The target is [Ribosomal protein uS5]-alanine N-acetyltransferase, from bacteria.

Target sequence: MKLPELQTERLLLRLPNIEDVPSLLDYHKRNRLHLKPFSPVFPEDFFTAEYWRVKVEGSIDEFHLGLACRFFLFPLDDPERVVGHCSFSQVFRGVFHACYLGYTVDRELEGGGYMREGLREAIRYMFEEWNLHRIMANYLPHNVRSGRLLRHLGFVPEGYARDYLLIDGKWEDHILTSLTNYQWRSDG

Starting nanobody, numbered sequentially along the chain: QVQLVESGGGSVQAGGSLRLSCAASGKTFGVNAMGWFRQAPGKEREGVAALNTRDGSTYYADSVKGRFTVSLDNAKNTVYLQMNSLKPEDTALYYCAALEPEDPGSPFGTYLTYWGQGTQVTVSA

Predicted structure:
Amino acid sequence: MKLPELQTERLLLRLPNIEDVPSLLDYHKRNRLHLKPFSPVFPEDFFTAEYWRVKVEGSIDEFHLGLACRFFLFPLDDPERVVGHCSFSQVFRGVFHACYLGYTVDRELEGGGYMREGLREAIRYMFEEWNLHRIMANYLPHNVRSGRLLRHLGFVPEGYARDYLLIDGKWEDHILTSLTNYQWRSDG
Amino acid sequence: QVQLVESGGGSVQAGGSLRLSCAASGKTFGVNAMGWFRQAPGKEREGVAALNTRDGSTYYADSVKGRFTVSLDNAKNTVYLQMNSLKPEDTALYYCAALEPEDPGSPFGTYLTYWGQGTQVTVSA
Repeated sequence: MKLPELQTERLLLRLPNIEDVPSLLDYHKRNRLHLKPFSPVFPEDFFTAEYWRVKVEGSIDEFHLGLACRFFLFPLDDPERVVGHCSFSQVFRGVFHACYLGYTVDRELEGGGYMREGLREAIRYMFEEWNLHRIMANYLPHNVRSGRLLRHLGFVPEGYARDYLLIDGKWEDHILTSLTNYQWRSDG
Repeated sequence: QVQLVESGGGSVQAGGSLRLSCAASGKTFGVNAMGWFRQAPGKEREGVAALNTRDGSTYYADSVKGRFTVSLDNAKNTVYLQMNSLKPEDTALYYCAALEPEDPGSPFGTYLTYWGQGTQVTVSA
């Protein structure tokens, strides 16, 4: 598969490369306090260039093996600055043809419709080019912004998972949602 | 702590077949994908084929789809690559890879990749 470059009205979505490591590090440092309550505890080396070099290389390997597609978001008017990510991971085939979605956006861009804009195009790509049947996105019940975003994108609640993930040092419940591709084809 | 040993490479004429093997050992219970990459001289490494060890699903690069088959023997922790209808452009050093999710069941983590040493495949016209 060719590495994708997706363009929206305001964003470029693509996989990271090694030259992005400074911007990846900057994004996570700028957003550390904002993201902390919604994230697993960051590893001790999370804020190092070496950590992100390894993650960049791993992301490319995962893509080539059909296991994940991890987009970062760049503004078209500042295309070297990472302002978010959306990751489609744990792609299963067989009888599922599905994956999990996780995402974050720069605190300064919240409320501007950027993640909805980016996710709409990324989801289209995953359904059309990867021919996935379902995308699952699970969120913390108190993360109202994420719940609202997923609803606007057409995700439908399908369950409630107790103590689902260890978030910021605490086992947290999650609302389970999914989005279904009714154009899915068995050919391939 | 996963170790990968490839075997089965060699020389073959165009149209021929080869079967590569990759045996995994060590702490393998966390591995949920195994696959094959290749790198020809002067080119970037590219993914060839992969198998999800949890559900048996497979992925193939477009250039090999229909000619190559990946399979797994769970009892031996060994993944195979059956390569049929070989072409000169399939000539490369073939690497086995194993992937272990760092945060299973979470969208936050990525995979840790383990690599074999590689086995040469040469296809002559």

All structures and binding outcomes here are computer predictions, not measurements.

The first mutant, G109S in the nanobody's CDR3, is predicted to leave binding about the same. Serine keeps glycine's hydrogen bond to target R70, which uses the backbone and needs no side chain, while neighboring T110 slips off that arginine. The starting design remains the current lead.

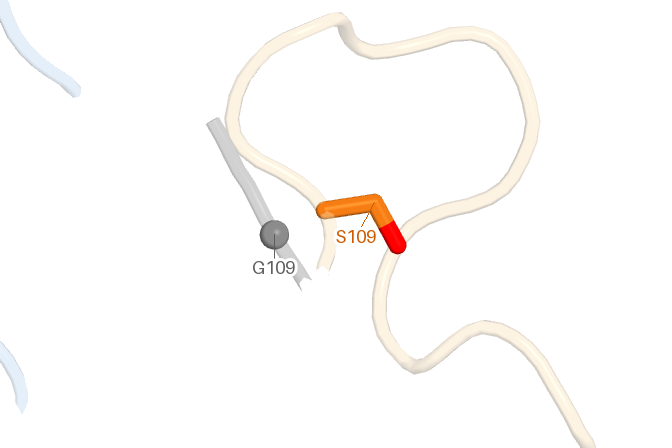
G109S is shown with the old side chain gray and the new one orange; target residues, blue in other close-ups, are too distant to appear. These views use one predicted model apiece and draw its polar contacts as dashes; the description keeps to bonds found in a majority of the models.

P107E, also in CDR3, is predicted to weaken binding. Proline rests against target G102, whereas the glutamate cannot be placed reliably. A compact ring that restrains the loop may suit this spot better than a flexible, charged chain.

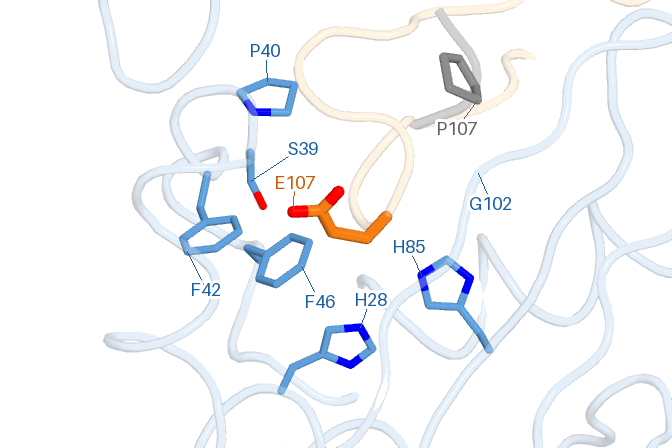
P107E is overlaid on the earlier pose, with target residues including P40, H85 and G102.

Pairing G35M in CDR1 with F108W in CDR3 makes little difference to predicted binding, so neither is kept. Position 35 has no stable target contact either way. The larger ring at 108 trades target P40 and I167 for L165, while the binder's F37 loses target L65 and its L99 loses both L65 and L67.

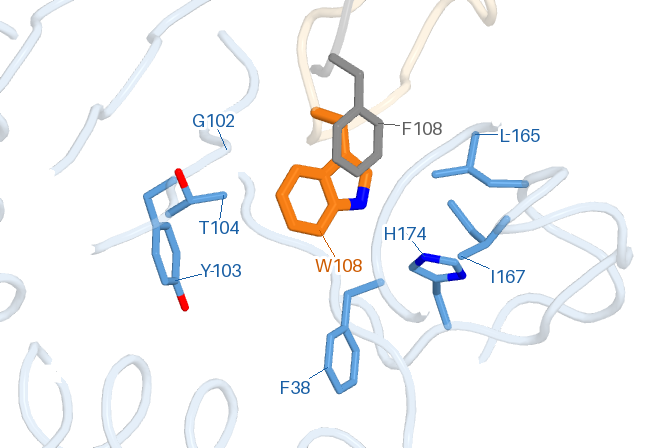
F108W is shown among target residues including F38, L165 and I167.

The CDR3 change L99I is predicted to weaken binding. Leucine lies against the target's nonpolar L65 and L67, but isoleucine has no dependable placement. Since the two are similarly hydrophobic, shape is the likely issue: isoleucine branches closer to the backbone.

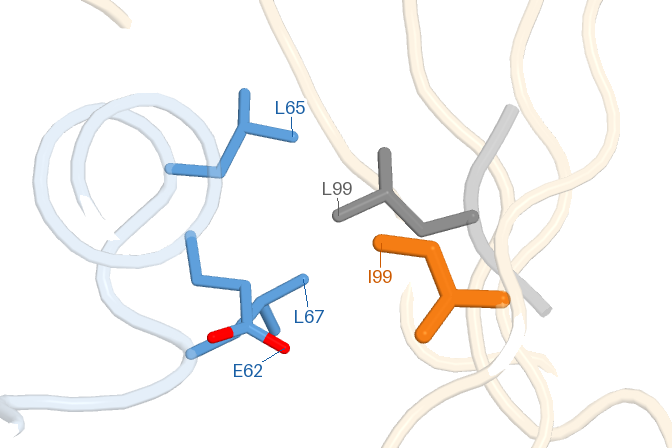
L99I appears beside target E62, L65 and L67.

Together, A50M in CDR2 and L99F are predicted to strengthen binding, and this mutant becomes the current lead. Both positions still touch target L65, and position 99 still touches L67, so the larger side chains may cover these leucines more fully. Farther along CDR3, P107 gains a backbone hydrogen bond to target S89, F108 moves from target P40 and I167 to H85 and G102, and T110 leaves target R70. Neither change can be credited alone.

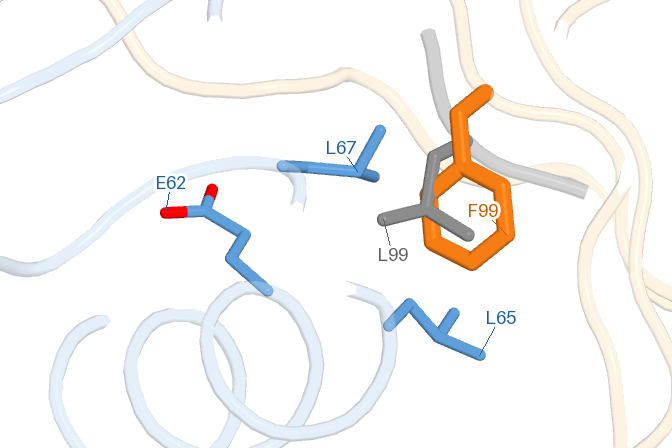
L99F appears beside target E62, L65 and L67.

The CDR3 pair P107R and T110I is predicted to weaken binding sharply. In the current lead, P107 bonds to target S89 and nestles against Y100, L101 and G102, while the binder's T110 hydrogen-bonds to target K55. Neither replacement is positioned with confidence. Losing the proline ring, the threonine hydroxyl or both could be responsible.

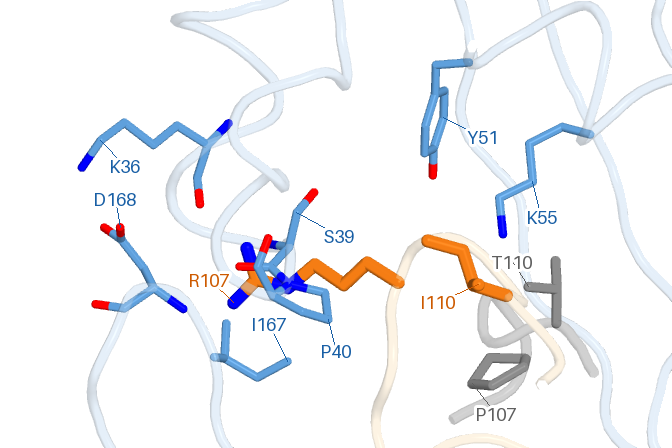
P107R and T110I are overlaid on the earlier pose, with target residues including P40, K55 and I167.

Much weaker binding is also predicted for N52W in CDR2 with Y111V in CDR3. N52 only grazes target V91 and F92, but Y111 leans on target E62 and L67 and makes a backbone hydrogen bond to E62. Where the new side chains sit is uncertain. Valine may be too short to replace the ring, though tryptophan's bulk could also contribute.

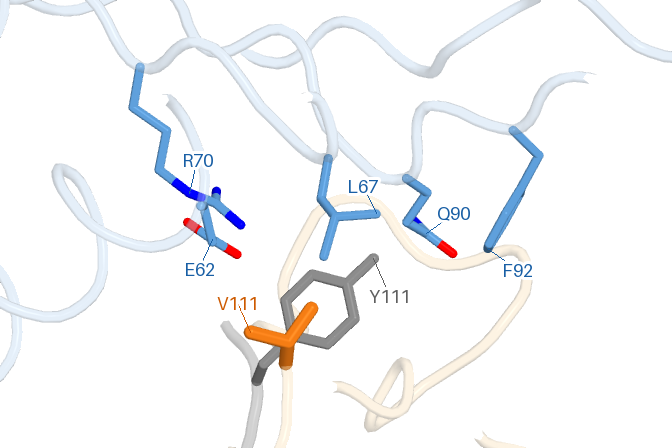
Y111V is shown with target E62, L67, R70, Q90 and F92.

In CDR1, N32Y is predicted to weaken binding. Either residue touches target F92, so the ring adds no new partner. Elsewhere, hydrogen bonds from binder D55 to the backbone of target R93 and from binder P107 to target S89 disappear, and F108 shifts from target H85 to P40. The cost may therefore lie away from the change itself.

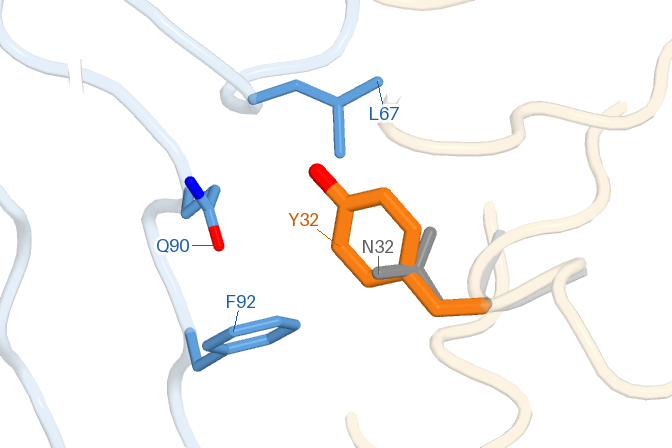
N32Y appears near target L67, Q90 and F92.

T110Y is predicted to strengthen binding and joins the current lead. Threonine's hydrogen bond to target K55 is lost, but tyrosine lies against both K55 and R70. Lysine and arginine have long hydrocarbon stems and positive tips, both agreeable neighbors for an aromatic ring, which plausibly outweighs the missing bond.

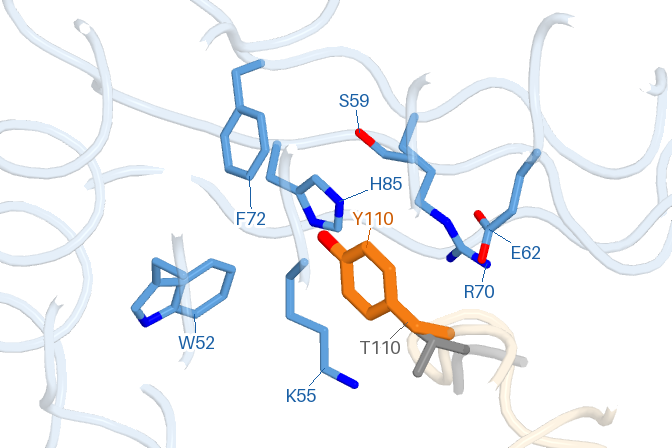
T110Y is shown among target residues including K55, E62, R70 and F72.

Predicted binding strengthens with T113I in CDR3, which is also carried forward. Threonine has no lasting target contact, whereas isoleucine reaches G58 on a target helix, and the binder's F99 gains contact with target E62. Glycine leaves the helix surface exposed, and a nonpolar side chain may cover it well.

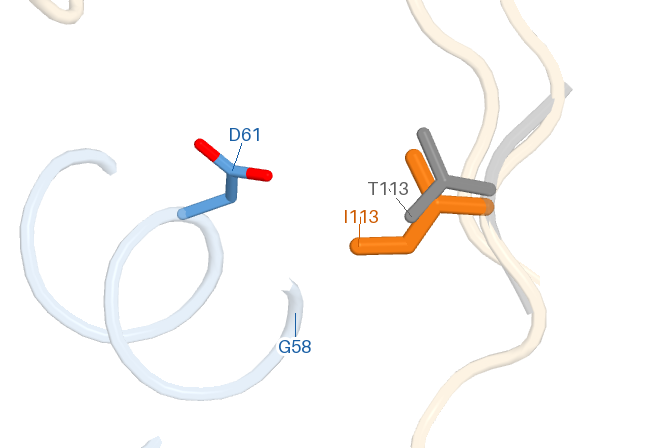
T113I appears beside target G58 and D61.

With N52F, predicted binding is essentially unchanged, and the current lead stands. Phenylalanine keeps the contact with target F92 and adds L67, but binder A33 loses L67 and binder F99 loses target E62. The gains and losses may simply cancel.

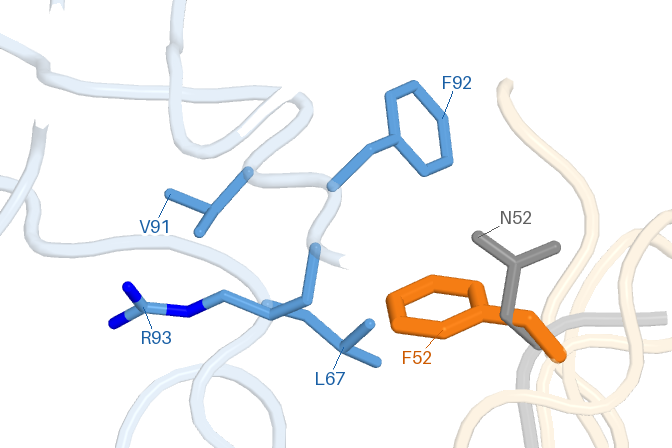
N52F is shown with target L67, V91, F92 and R93.

Y110D is predicted to weaken binding greatly. In place of the ring's contacts, aspartate forms salt bridges with target K55 and R70, but it also sits near the target's negatively charged E62. Binder F99 loses E62, while F108 picks up target L165 and I167. Repulsion and the loss of aromatic surface probably outweigh the salt bridges, a reminder to look at every nearby charge.

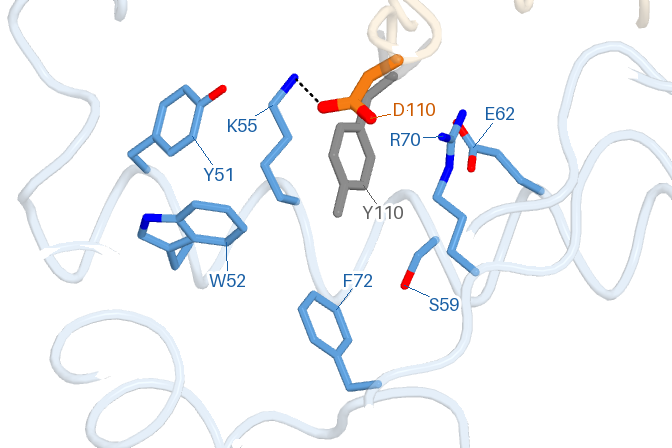
Y110D is shown among target residues including K55, E62 and R70.

Combining Y59M in CDR2 with D103R in CDR3 is predicted to strengthen binding, and both enter the current lead. Methionine gives up tyrosine's hydrogen bond to the backbone of target H64 but stays against L65. At 103, an aspartate that merely brushes target Q90 becomes an arginine resting on target P40. A flexible fit to the leucine or arginine's longer reach could help; their effects cannot be separated.

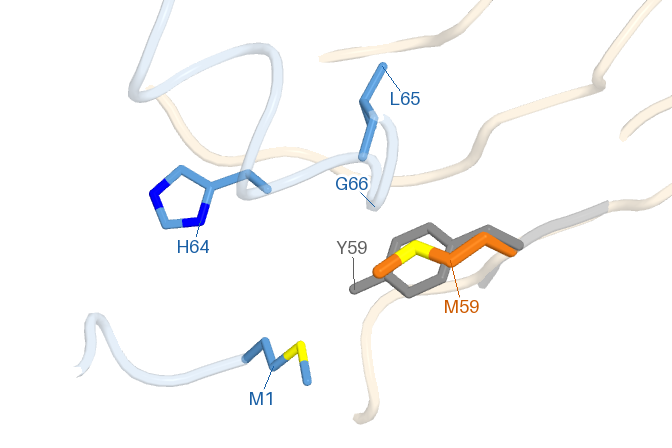
Y59M appears with target M1, H64, L65 and G66.

For R54Y in CDR2 with G109E, the prediction is far weaker binding. Position 54 has no consistent target contact before or after, and position 109 keeps its backbone hydrogen bond to target R70, so the contacts do not explain the result. Serine's earlier tolerance suggests that glycine itself is not essential.

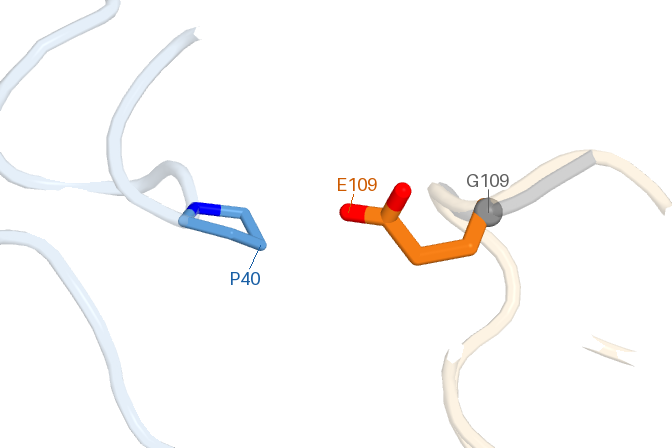
G109E is shown near target P40.

The mutant carrying P107H and Y111N is predicted to weaken binding severely. Proline's contacts with target L101 and G102 give way to a histidine that only skims F38, G102, Y103 and T104. Asparagine hydrogen-bonds to target K55 and E62 but lacks tyrosine's packing against E62, L67 and Q90. The nanobody also docks differently, suggesting that one or both original rings help set its orientation.

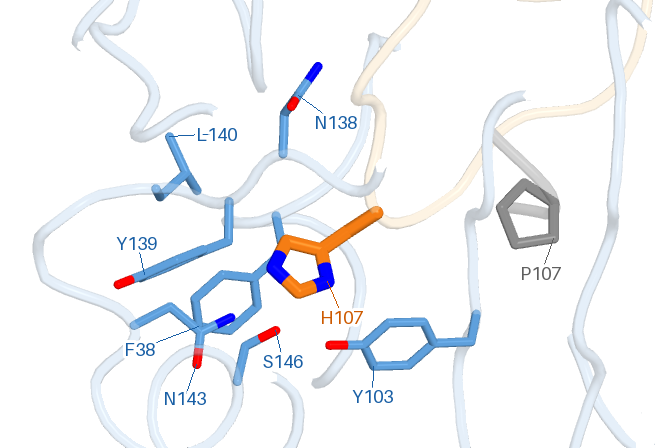
P107H is shown with the old binder overlaid on the new pose, near target residues including F38 and Y103.

G35L is predicted to weaken binding by a wide margin. Leucine presses on target L65, which glycine hardly reaches, and binder P107 gains target Y100. However, binder M50 loses target L67, F99 loses target E62, and E102 loses its salt bridge to target K55. Methionine was tolerated here alongside F108W, so the trouble may be leucine's branching or crowding now that positions 50 and 99 are larger.

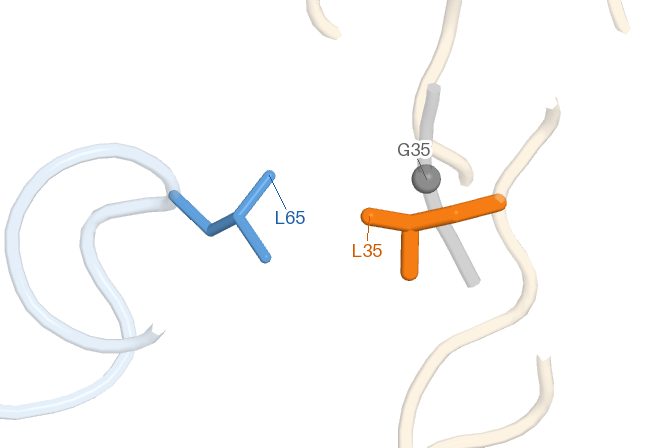
G35L appears beside target L65.

The best design overall carries A50M, Y59M, L99F, D103R, T110Y and T113I. It is predicted to bind far more strongly than the start, with a confidently modelled interface.

Final sequence: QVQLVESGGGSVQAGGSLRLSCAASGKTFGVNAMGWFRQAPGKEREGVAMLNTRDGSTMYADSVKGRFTVSLDNAKNTVYLQMNSLKPEDTALYYCAAFEPERPGSPFGYYLIYWGQGTQVTVSA

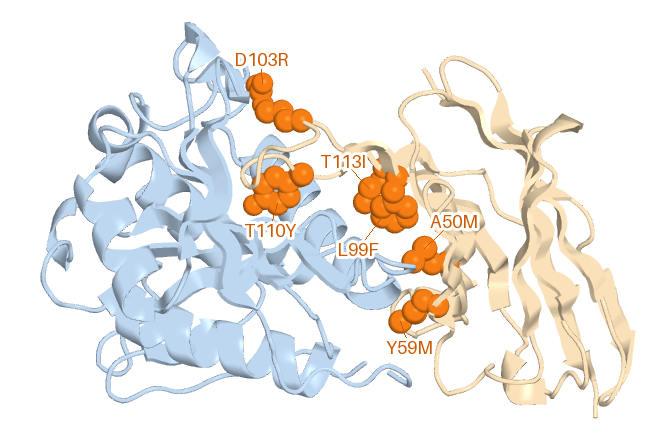
The final complex shows the target in pale blue and the binder in pale orange, with side chains that differ from the start as orange spheres.

The predictions favor a binder that covers the target's L65 and L67 with well-fitting nonpolar side chains, here M50, M59, F99 and Y111, supported by A33 and F37. The clearest individual gains come from an aromatic ring at 110 against target K55 and R70, and an isoleucine at 113 over target G58. Around these, the favored design keeps proline at 107 against target L101 and G102, rests R103 and F108 on target P40, and retains salt bridges from R45 to target D61 and from E102 to target K55. Its CDR3 backbone hydrogen-bonds to target E62, R70, Q90 and Y164.

The predictions disfavor aspartate at 110, isoleucine at 99, tyrosine at 32 and leucine at 35. Every mutant replacing P107 or Y111 also fares worse, although only P107E isolates such a change, and R54Y with G109E is disfavored as a pair. On this surface, a new contact seems most useful when it fits in without displacing the packing already there.